# Side-chain swaps in an antibody Fv modelled against a methyltransferase

The target was a class I SAM-dependent methyltransferase from Psychrosphaera: MSDSWDDYADGWDDNKDVQKYAQLAFNSLIQKVNCKGLNVLDFGCGTGLLTEKLSTVCNQIVAIDPSVKMAEILSQKHLTNVKVVADYLTPESIQQHVELQQSFDLIVASSVCSFLPNYPKSLSLLTSLLAPNGHWVQWDWAAKNEGDFGLTKQSIEQALIISGLNKRALDVNFSMKAKEEVMDVYIAHGIKPA

The starting Fv, numbered sequentially along each chain: VH: QVQLVESGGGLVKPGGSLRLSCVSSGFISRYDSMSWVRQAPGGGLEWVANIELALDEKYYVDSVKGRFTSSRDNTKNSLFLQLNSLRAEDTGIYYCTRYGGSKNNWGQGTLVTVSS VL: DVVLTQSPLSLPVILGQPASISCRSSQSLSIPFLKDYLNWFQQRPGQSPRRLIYKTDNRASGVPERFSGSGSGTDFTLEISRVEAEDVGIYYCMQTFRYPYTFGQGTKVEIK

All structures and binding outcomes here were predicted, and none was measured.

1. The first candidate combined VH arginine 30 to tyrosine (CDR-H1) with VH leucine 55 to glutamate (CDR-H2). Predicted binding was weaker, and the starting design remained the current lead. VH Arg30 had formed a salt bridge with target Asp87, which the uncharged tyrosine only grazed. VH Glu55 lay against target Tyr88 and Pro117 as leucine had, making the lost charge pair the likelier cause.

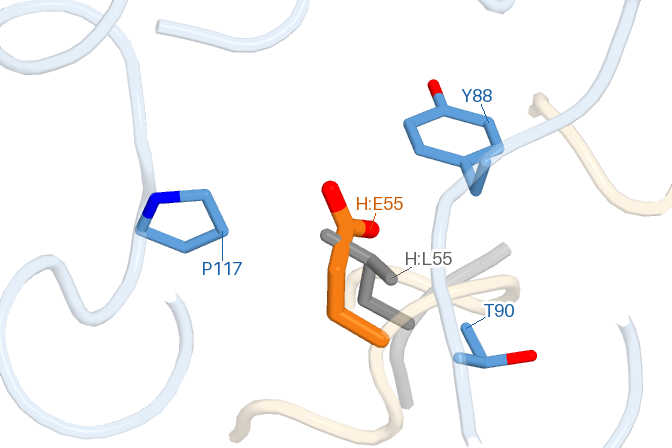
VH leucine 55 (gray) to glutamate (orange), with target Tyr88, Thr90 and Pro117 in blue. Each close-up shows one of several predicted models, with close polar atoms joined by dashes; a bond that most other predictions lack is treated as absent in the text.

2. VH arginine 30 to valine was paired with VL proline 32 to lysine (CDR-L1). The pair was predicted to be very harmful and was dropped. The complex could not be modelled reliably. VL Pro32 had nestled among target Trp141, Phe149, Ala178 and Met183, a nonpolar pocket probably ill-suited to a long, charged side chain, although valine also removed the means of pairing with target Asp87.

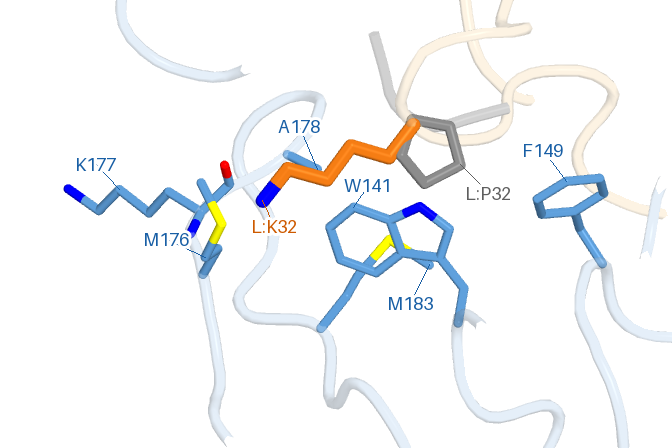
VL proline 32 to lysine, laid onto the earlier design's pose, near target Trp141, Phe149, Ala178 and Met183.

3. Two CDR-L1 swaps followed, VL phenylalanine 33 to leucine and VL tyrosine 37 to arginine. Together they were predicted to be harmless but no improvement, so neither was kept. Leucine retained target Asp17, Val18 and Trp141 while losing the ring's contacts with Tyr21 and Met176. Arginine gave up hydrogen bonds to target Asp3 and Tyr8 and rested against Met1 and Phe115 instead. Either the lost contacts mattered little or new ones offset them.

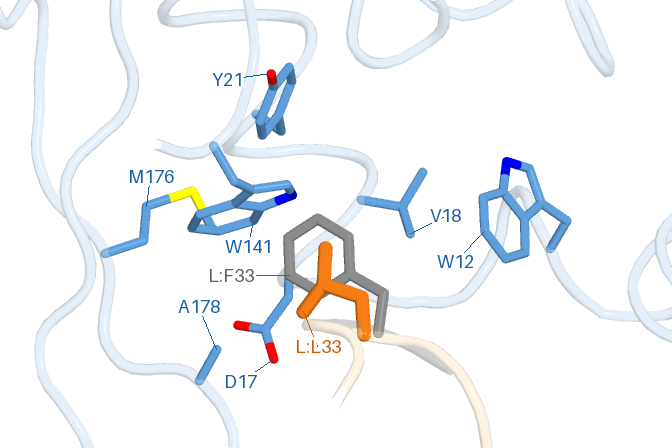
VL phenylalanine 33 to leucine, among target Asp17, Val18, Tyr21, Trp141 and Met176.

4. VH tyrosine 31 to arginine (CDR-H1) came with VL leucine 34 to valine (CDR-L1). This candidate was superior by the score and became the current lead. Like tyrosine, arginine touched target Tyr88 and hydrogen-bonded to the Pro66 backbone, but it also reached the Ala86 backbone, plausibly because its guanidinium can donate to several carbonyls. The smaller valine lost target Phe115 yet kept Trp5, Tyr8, Trp12 and a backbone hydrogen bond to Lys179. Neither swap could be credited alone.

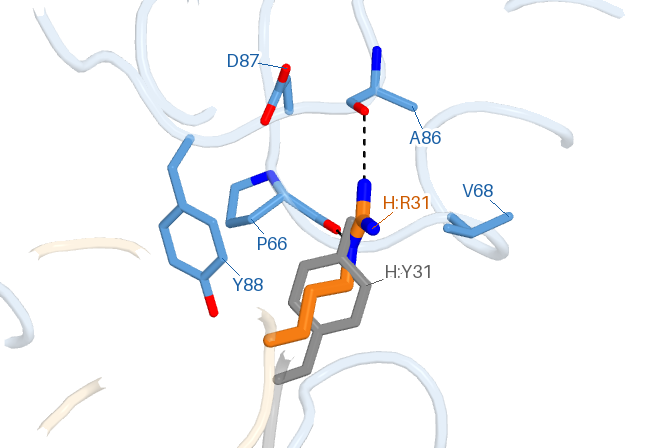
VH tyrosine 31 to arginine, beside target Pro66, Val68, Ala86 and Tyr88.

5. The next swaps were VH tyrosine 59 to phenylalanine (CDR-H2) and VL tyrosine 101 to glycine (CDR-L3). They were expected to help, and both were carried forward. Phenylalanine still lay against target Pro117, without the hydroxyl's hydrogen bond to its backbone. VL Tyr101 had by then only brushed target Met1 and Ser2. Removing its ring may have made room for the target's N-terminus, since Met1 now met VH Trp47 and VL Thr96. VH Glu57 also gained a hydrogen bond to target Asn118.

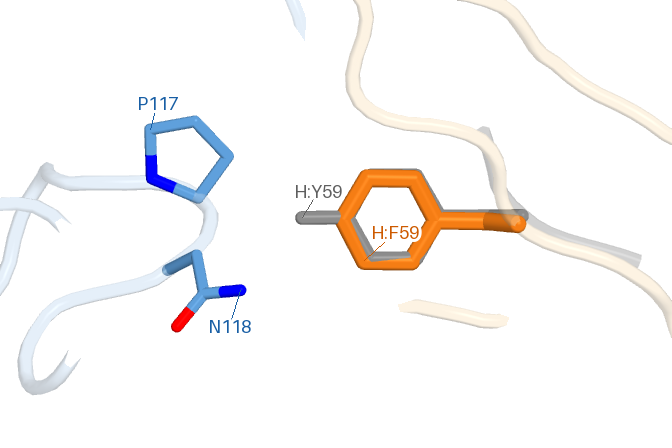
VH tyrosine 59 to phenylalanine, next to target Pro117 and Asn118.

6. With VH glutamate 52 to serine (CDR-H2) and VL proline 32 to threonine, predicted binding was far weaker, and the current lead stood. No dependable pose emerged. VH Glu52 had only skimmed the target, so suspicion fell on the loss of VL Pro32. Threonine is similar in size, but brings a hydroxyl to the nonpolar pocket and lacks the ring that restrains the loop's backbone.

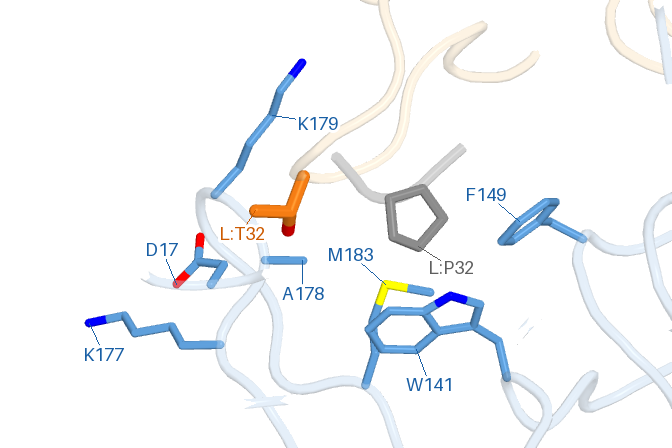
VL proline 32 to threonine, with target Trp141, Phe149, Ala178 and Met183.

7. VH glutamate 57 to asparagine (CDR-H2) accompanied VL proline 32 to tryptophan. The combination was expected to hurt badly and was discarded. Again the pose was too uncertain to interpret. Tryptophan is hydrophobic but may have been too bulky for the proline's pocket, while asparagine could not reproduce the salt bridge from VH Glu57 to target Lys121. Either loss might have sufficed.

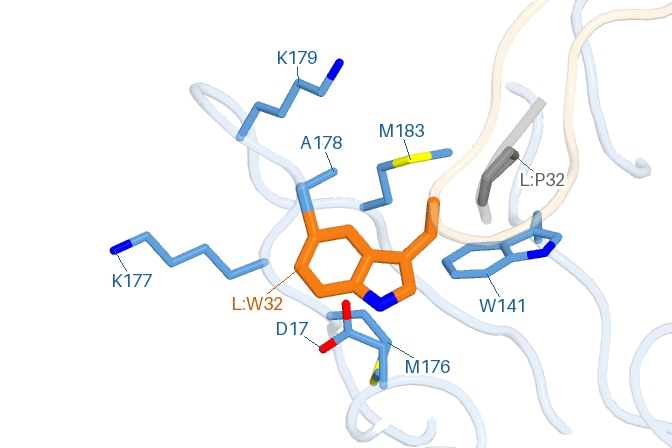
VL proline 32 to tryptophan, with target Trp141, Met176, Ala178 and Met183.

8. This candidate carried VH leucine 55 to glycine and VL phenylalanine 97 to proline (CDR-L3). It was inferior by the score and was set aside. Neither new residue held a lasting contact, whereas leucine had covered target Tyr88 and Pro117, and phenylalanine had met target Phe149. New contacts elsewhere, including VH Leu53 against target Tyr88, apparently did not make up for the nonpolar surface lost at both sites.

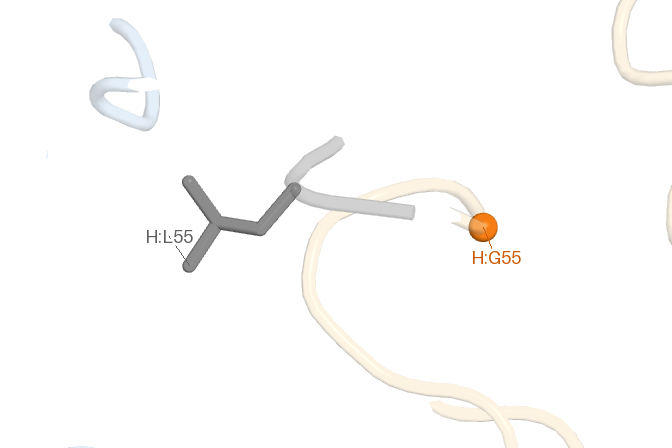
VH leucine 55 to glycine, with the old binder laid onto the new pose and no target residue close enough to draw.

9. VH arginine 31 to phenylalanine was tested with VH serine 102 to histidine (CDR-H3). Predicted binding was much weaker, leaving the current lead in place. Phenylalanine lay against target Asp87 and Tyr88, but its ring could not supply arginine's hydrogen bonds to the Pro66 and Ala86 backbone. Histidine gained a hydrogen bond to target Asp7. The contacts pointed toward VH position 31, without fully explaining the size of the drop.

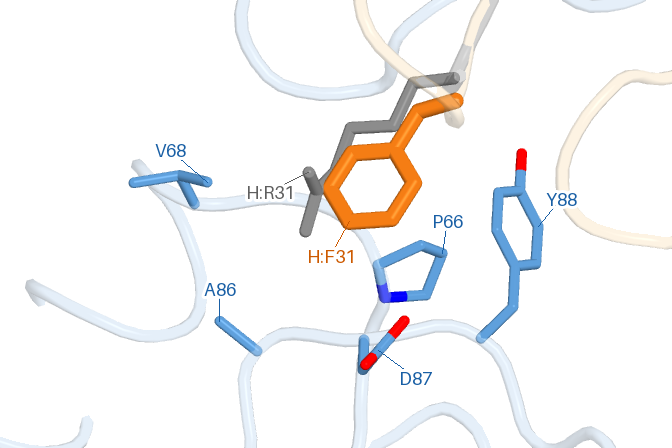
VH arginine 31 to phenylalanine, near target Pro66, Ala86, Asp87 and Tyr88.

10. VH tyrosine 99 to leucine (CDR-H3) and VL threonine 96 to serine (CDR-L3) were together predicted to be harmless, with no gain, and were not adopted. Neither residue at VH position 99 engaged the target consistently. Serine, lacking threonine's methyl group, made only glancing contact with target Met1, which suggested that this small patch contributed little.

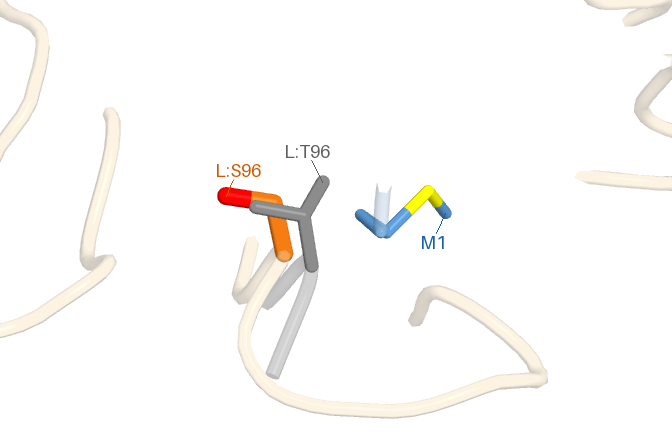
VL threonine 96 to serine, beside target Met1.

11. VH leucine 55 to glutamate returned, now alongside VL tyrosine 37 to leucine. The pair was predicted to be helpful and gave a new current lead. Glutamate preserved the contacts with target Tyr88 and Pro117, presumably through its methylene groups. VL Leu37 still touched target Asp3, though without tyrosine's hydrogen bond, and VH Glu52 gained a hydrogen bond to the target's Met1 backbone. These modest changes did not clearly explain the improvement.

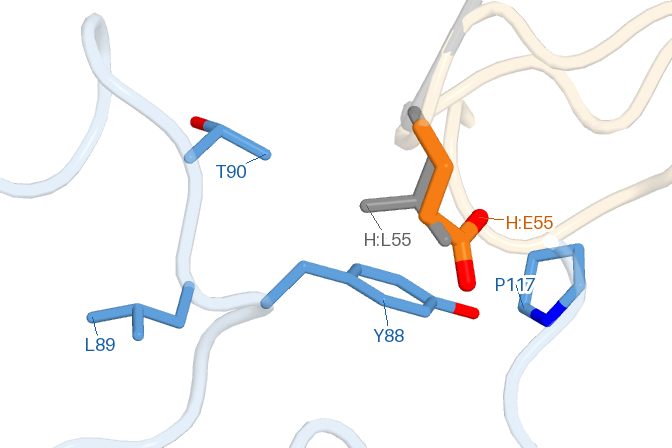
VH leucine 55 to glutamate, against target Tyr88, Leu89, Thr90 and Pro117.

12. The reverse swap, VH glutamate 55 to leucine, was combined with VL arginine 98 to lysine (CDR-L3). Predicted binding was essentially unchanged, and the current lead was retained. Leucine covered the same target residues as glutamate, suggesting that reach mattered more than charge there. Lysine lost arginine's hydrogen bond to the backbone of target Gly147, but VL Gln27 formed one instead, perhaps compensating.

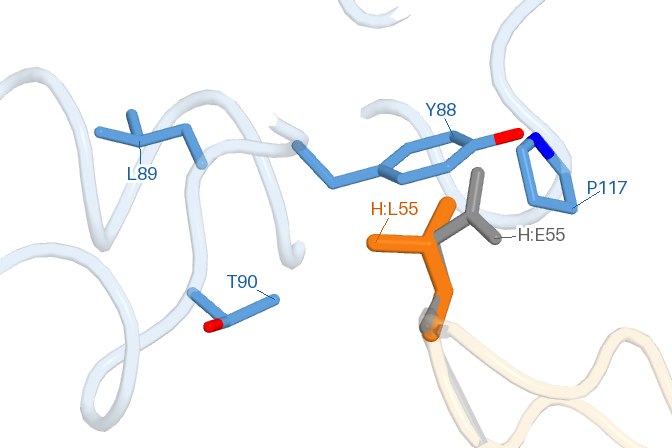
VH glutamate 55 to leucine, against target Tyr88, Leu89, Thr90 and Pro117.

13. VH glutamate 57 to lysine was joined by VL phenylalanine 33 to leucine. The candidate was far inferior by the score and was rejected. Reversing the charge removed the salt bridge to target Lys121 and the contacts with Pro117 and Asn118. The pose shifted, and VH Arg30 and Arg31 lost their bonds to target Asp87, Pro66 and Ala86. VL Leu33 kept most of the ring's contacts and had been tolerated in candidate 3, so the charge reversal was the more probable cause.

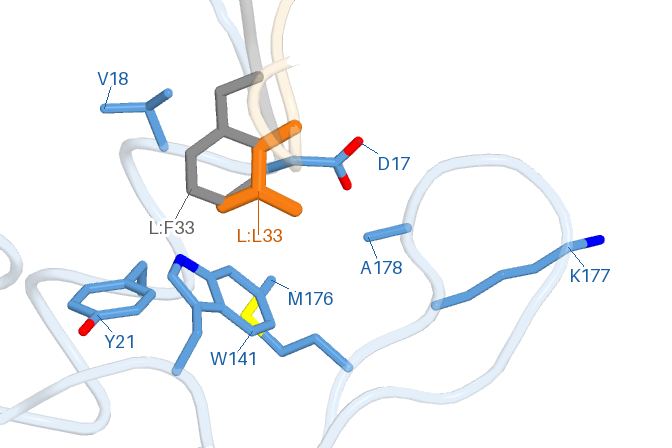
VL phenylalanine 33 to leucine, with target Asp17, Val18, Tyr21, Trp141 and Met176.

14. VH arginine 31 to leucine, together with VL glutamine 27 to asparagine (CDR-L1), was expected to hurt, and neither swap was retained. Leucine stayed against target Tyr88 but lost the hydrogen bonds to Pro66, Ala86 and Tyr88. VL position 27 was marginal to the interface both before and after. As in candidate 9, nonpolar contact at VH position 31 seemed a poor substitute for hydrogen bonding.

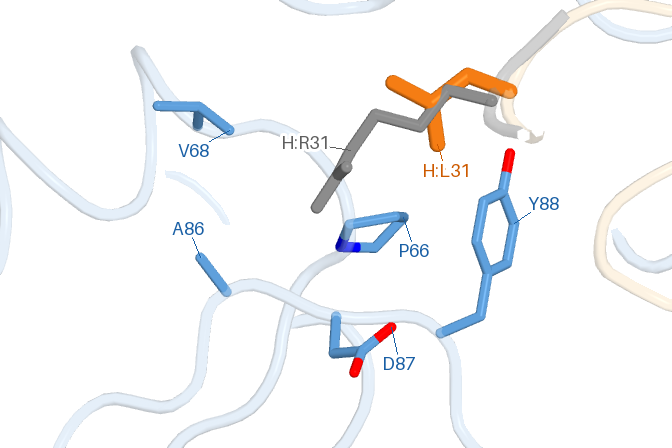
VH arginine 31 to leucine, near target Pro66, Ala86 and Tyr88.

15. The swaps VL phenylalanine 33 to threonine and VL glycine 101 to threonine were predicted to be harmful, and the current lead held. VL Phe33 had spanned target Trp12, Asp17, Val18, Tyr21, Trp141 and Met176. The short, polar threonine scarcely reached this surface, which leucine had covered at least in part. VL Thr101 made no stable contact and may have disturbed the target's N-terminus, as Met1 lost its contacts with VH Glu52 and VL Tyr99.

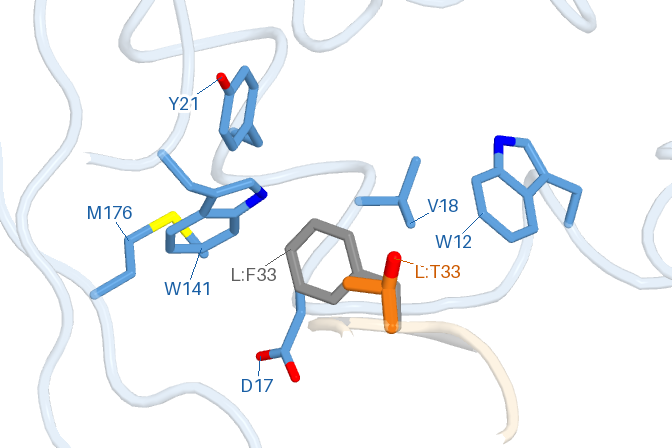
VL phenylalanine 33 to threonine, among target Trp12, Asp17, Val18, Tyr21, Trp141 and Met176.

16. When VH glutamate 57 to serine was combined with VL phenylalanine 97 to tryptophan, predicted binding was far weaker, and the pair was dropped. Tryptophan kept target Phe149 and added Asp148. Serine, short and uncharged, lost target Lys121 and Asn118 and hardly reached Pro117. This again implicated VH Glu57, although a cost from the larger ring could not be excluded.

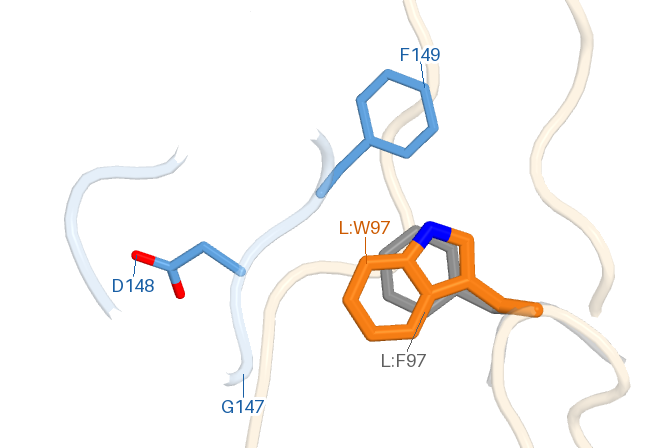
VL phenylalanine 97 to tryptophan, beside target Gly147, Asp148 and Phe149.

The best design overall was candidate 11, which carried VH Arg31, Glu55 and Phe59 with VL Val34, Leu37 and Gly101. It was far superior to the starting design by the score, and its interface was modelled with confidence.

Its sequence was: VH: QVQLVESGGGLVKPGGSLRLSCVSSGFISRRDSMSWVRQAPGGGLEWVANIELAEDEKFYVDSVKGRFTSSRDNTKNSLFLQLNSLRAEDTGIYYCTRYGGSKNNWGQGTLVTVSS VL: DVVLTQSPLSLPVILGQPASISCRSSQSLSIPFVKDLLNWFQQRPGQSPRRLIYKTDNRASGVPERFSGSGSGTDFTLEISRVEAEDVGIYYCMQTFRYPGTFGQGTKVEIK

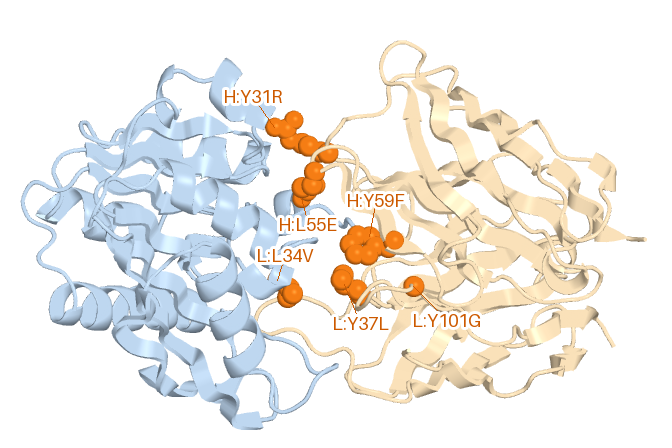
The whole final complex, with the target in pale blue, the binder in pale orange and the side chains that differ from the start as orange spheres.

Because every candidate carried paired swaps, the preferences of single positions remained inferences. The predictions favored a hydrophobic CDR-L1 tip: compact, rigid VL Pro32 against target Trp141, Phe149, Ala178 and Met183, a large nonpolar side chain at VL 33, and an aliphatic one at VL 34 against target Trp5, Tyr8 and Trp12. On VH they favored polar anchors, with Arg30 facing target Asp87, Arg31 donating hydrogen bonds to the target's Pro66 and Ala86 backbone, and Glu57 pairing with target Lys121.

Around these, the models favored enough side chain at VH 55 to cover target Tyr88 and Pro117, an aromatic ring at VL 97 against target Phe149, and glycine at VL 101 near target Met1. The tyrosine hydroxyls at VH 59 and VL 37 appeared dispensable. The predictions argued most strongly against replacing VL Pro32 or VH Glu57, and also against removing the charge at VH 30, placing a purely nonpolar side chain at VH 31, or shrinking VL 33 to a small polar residue.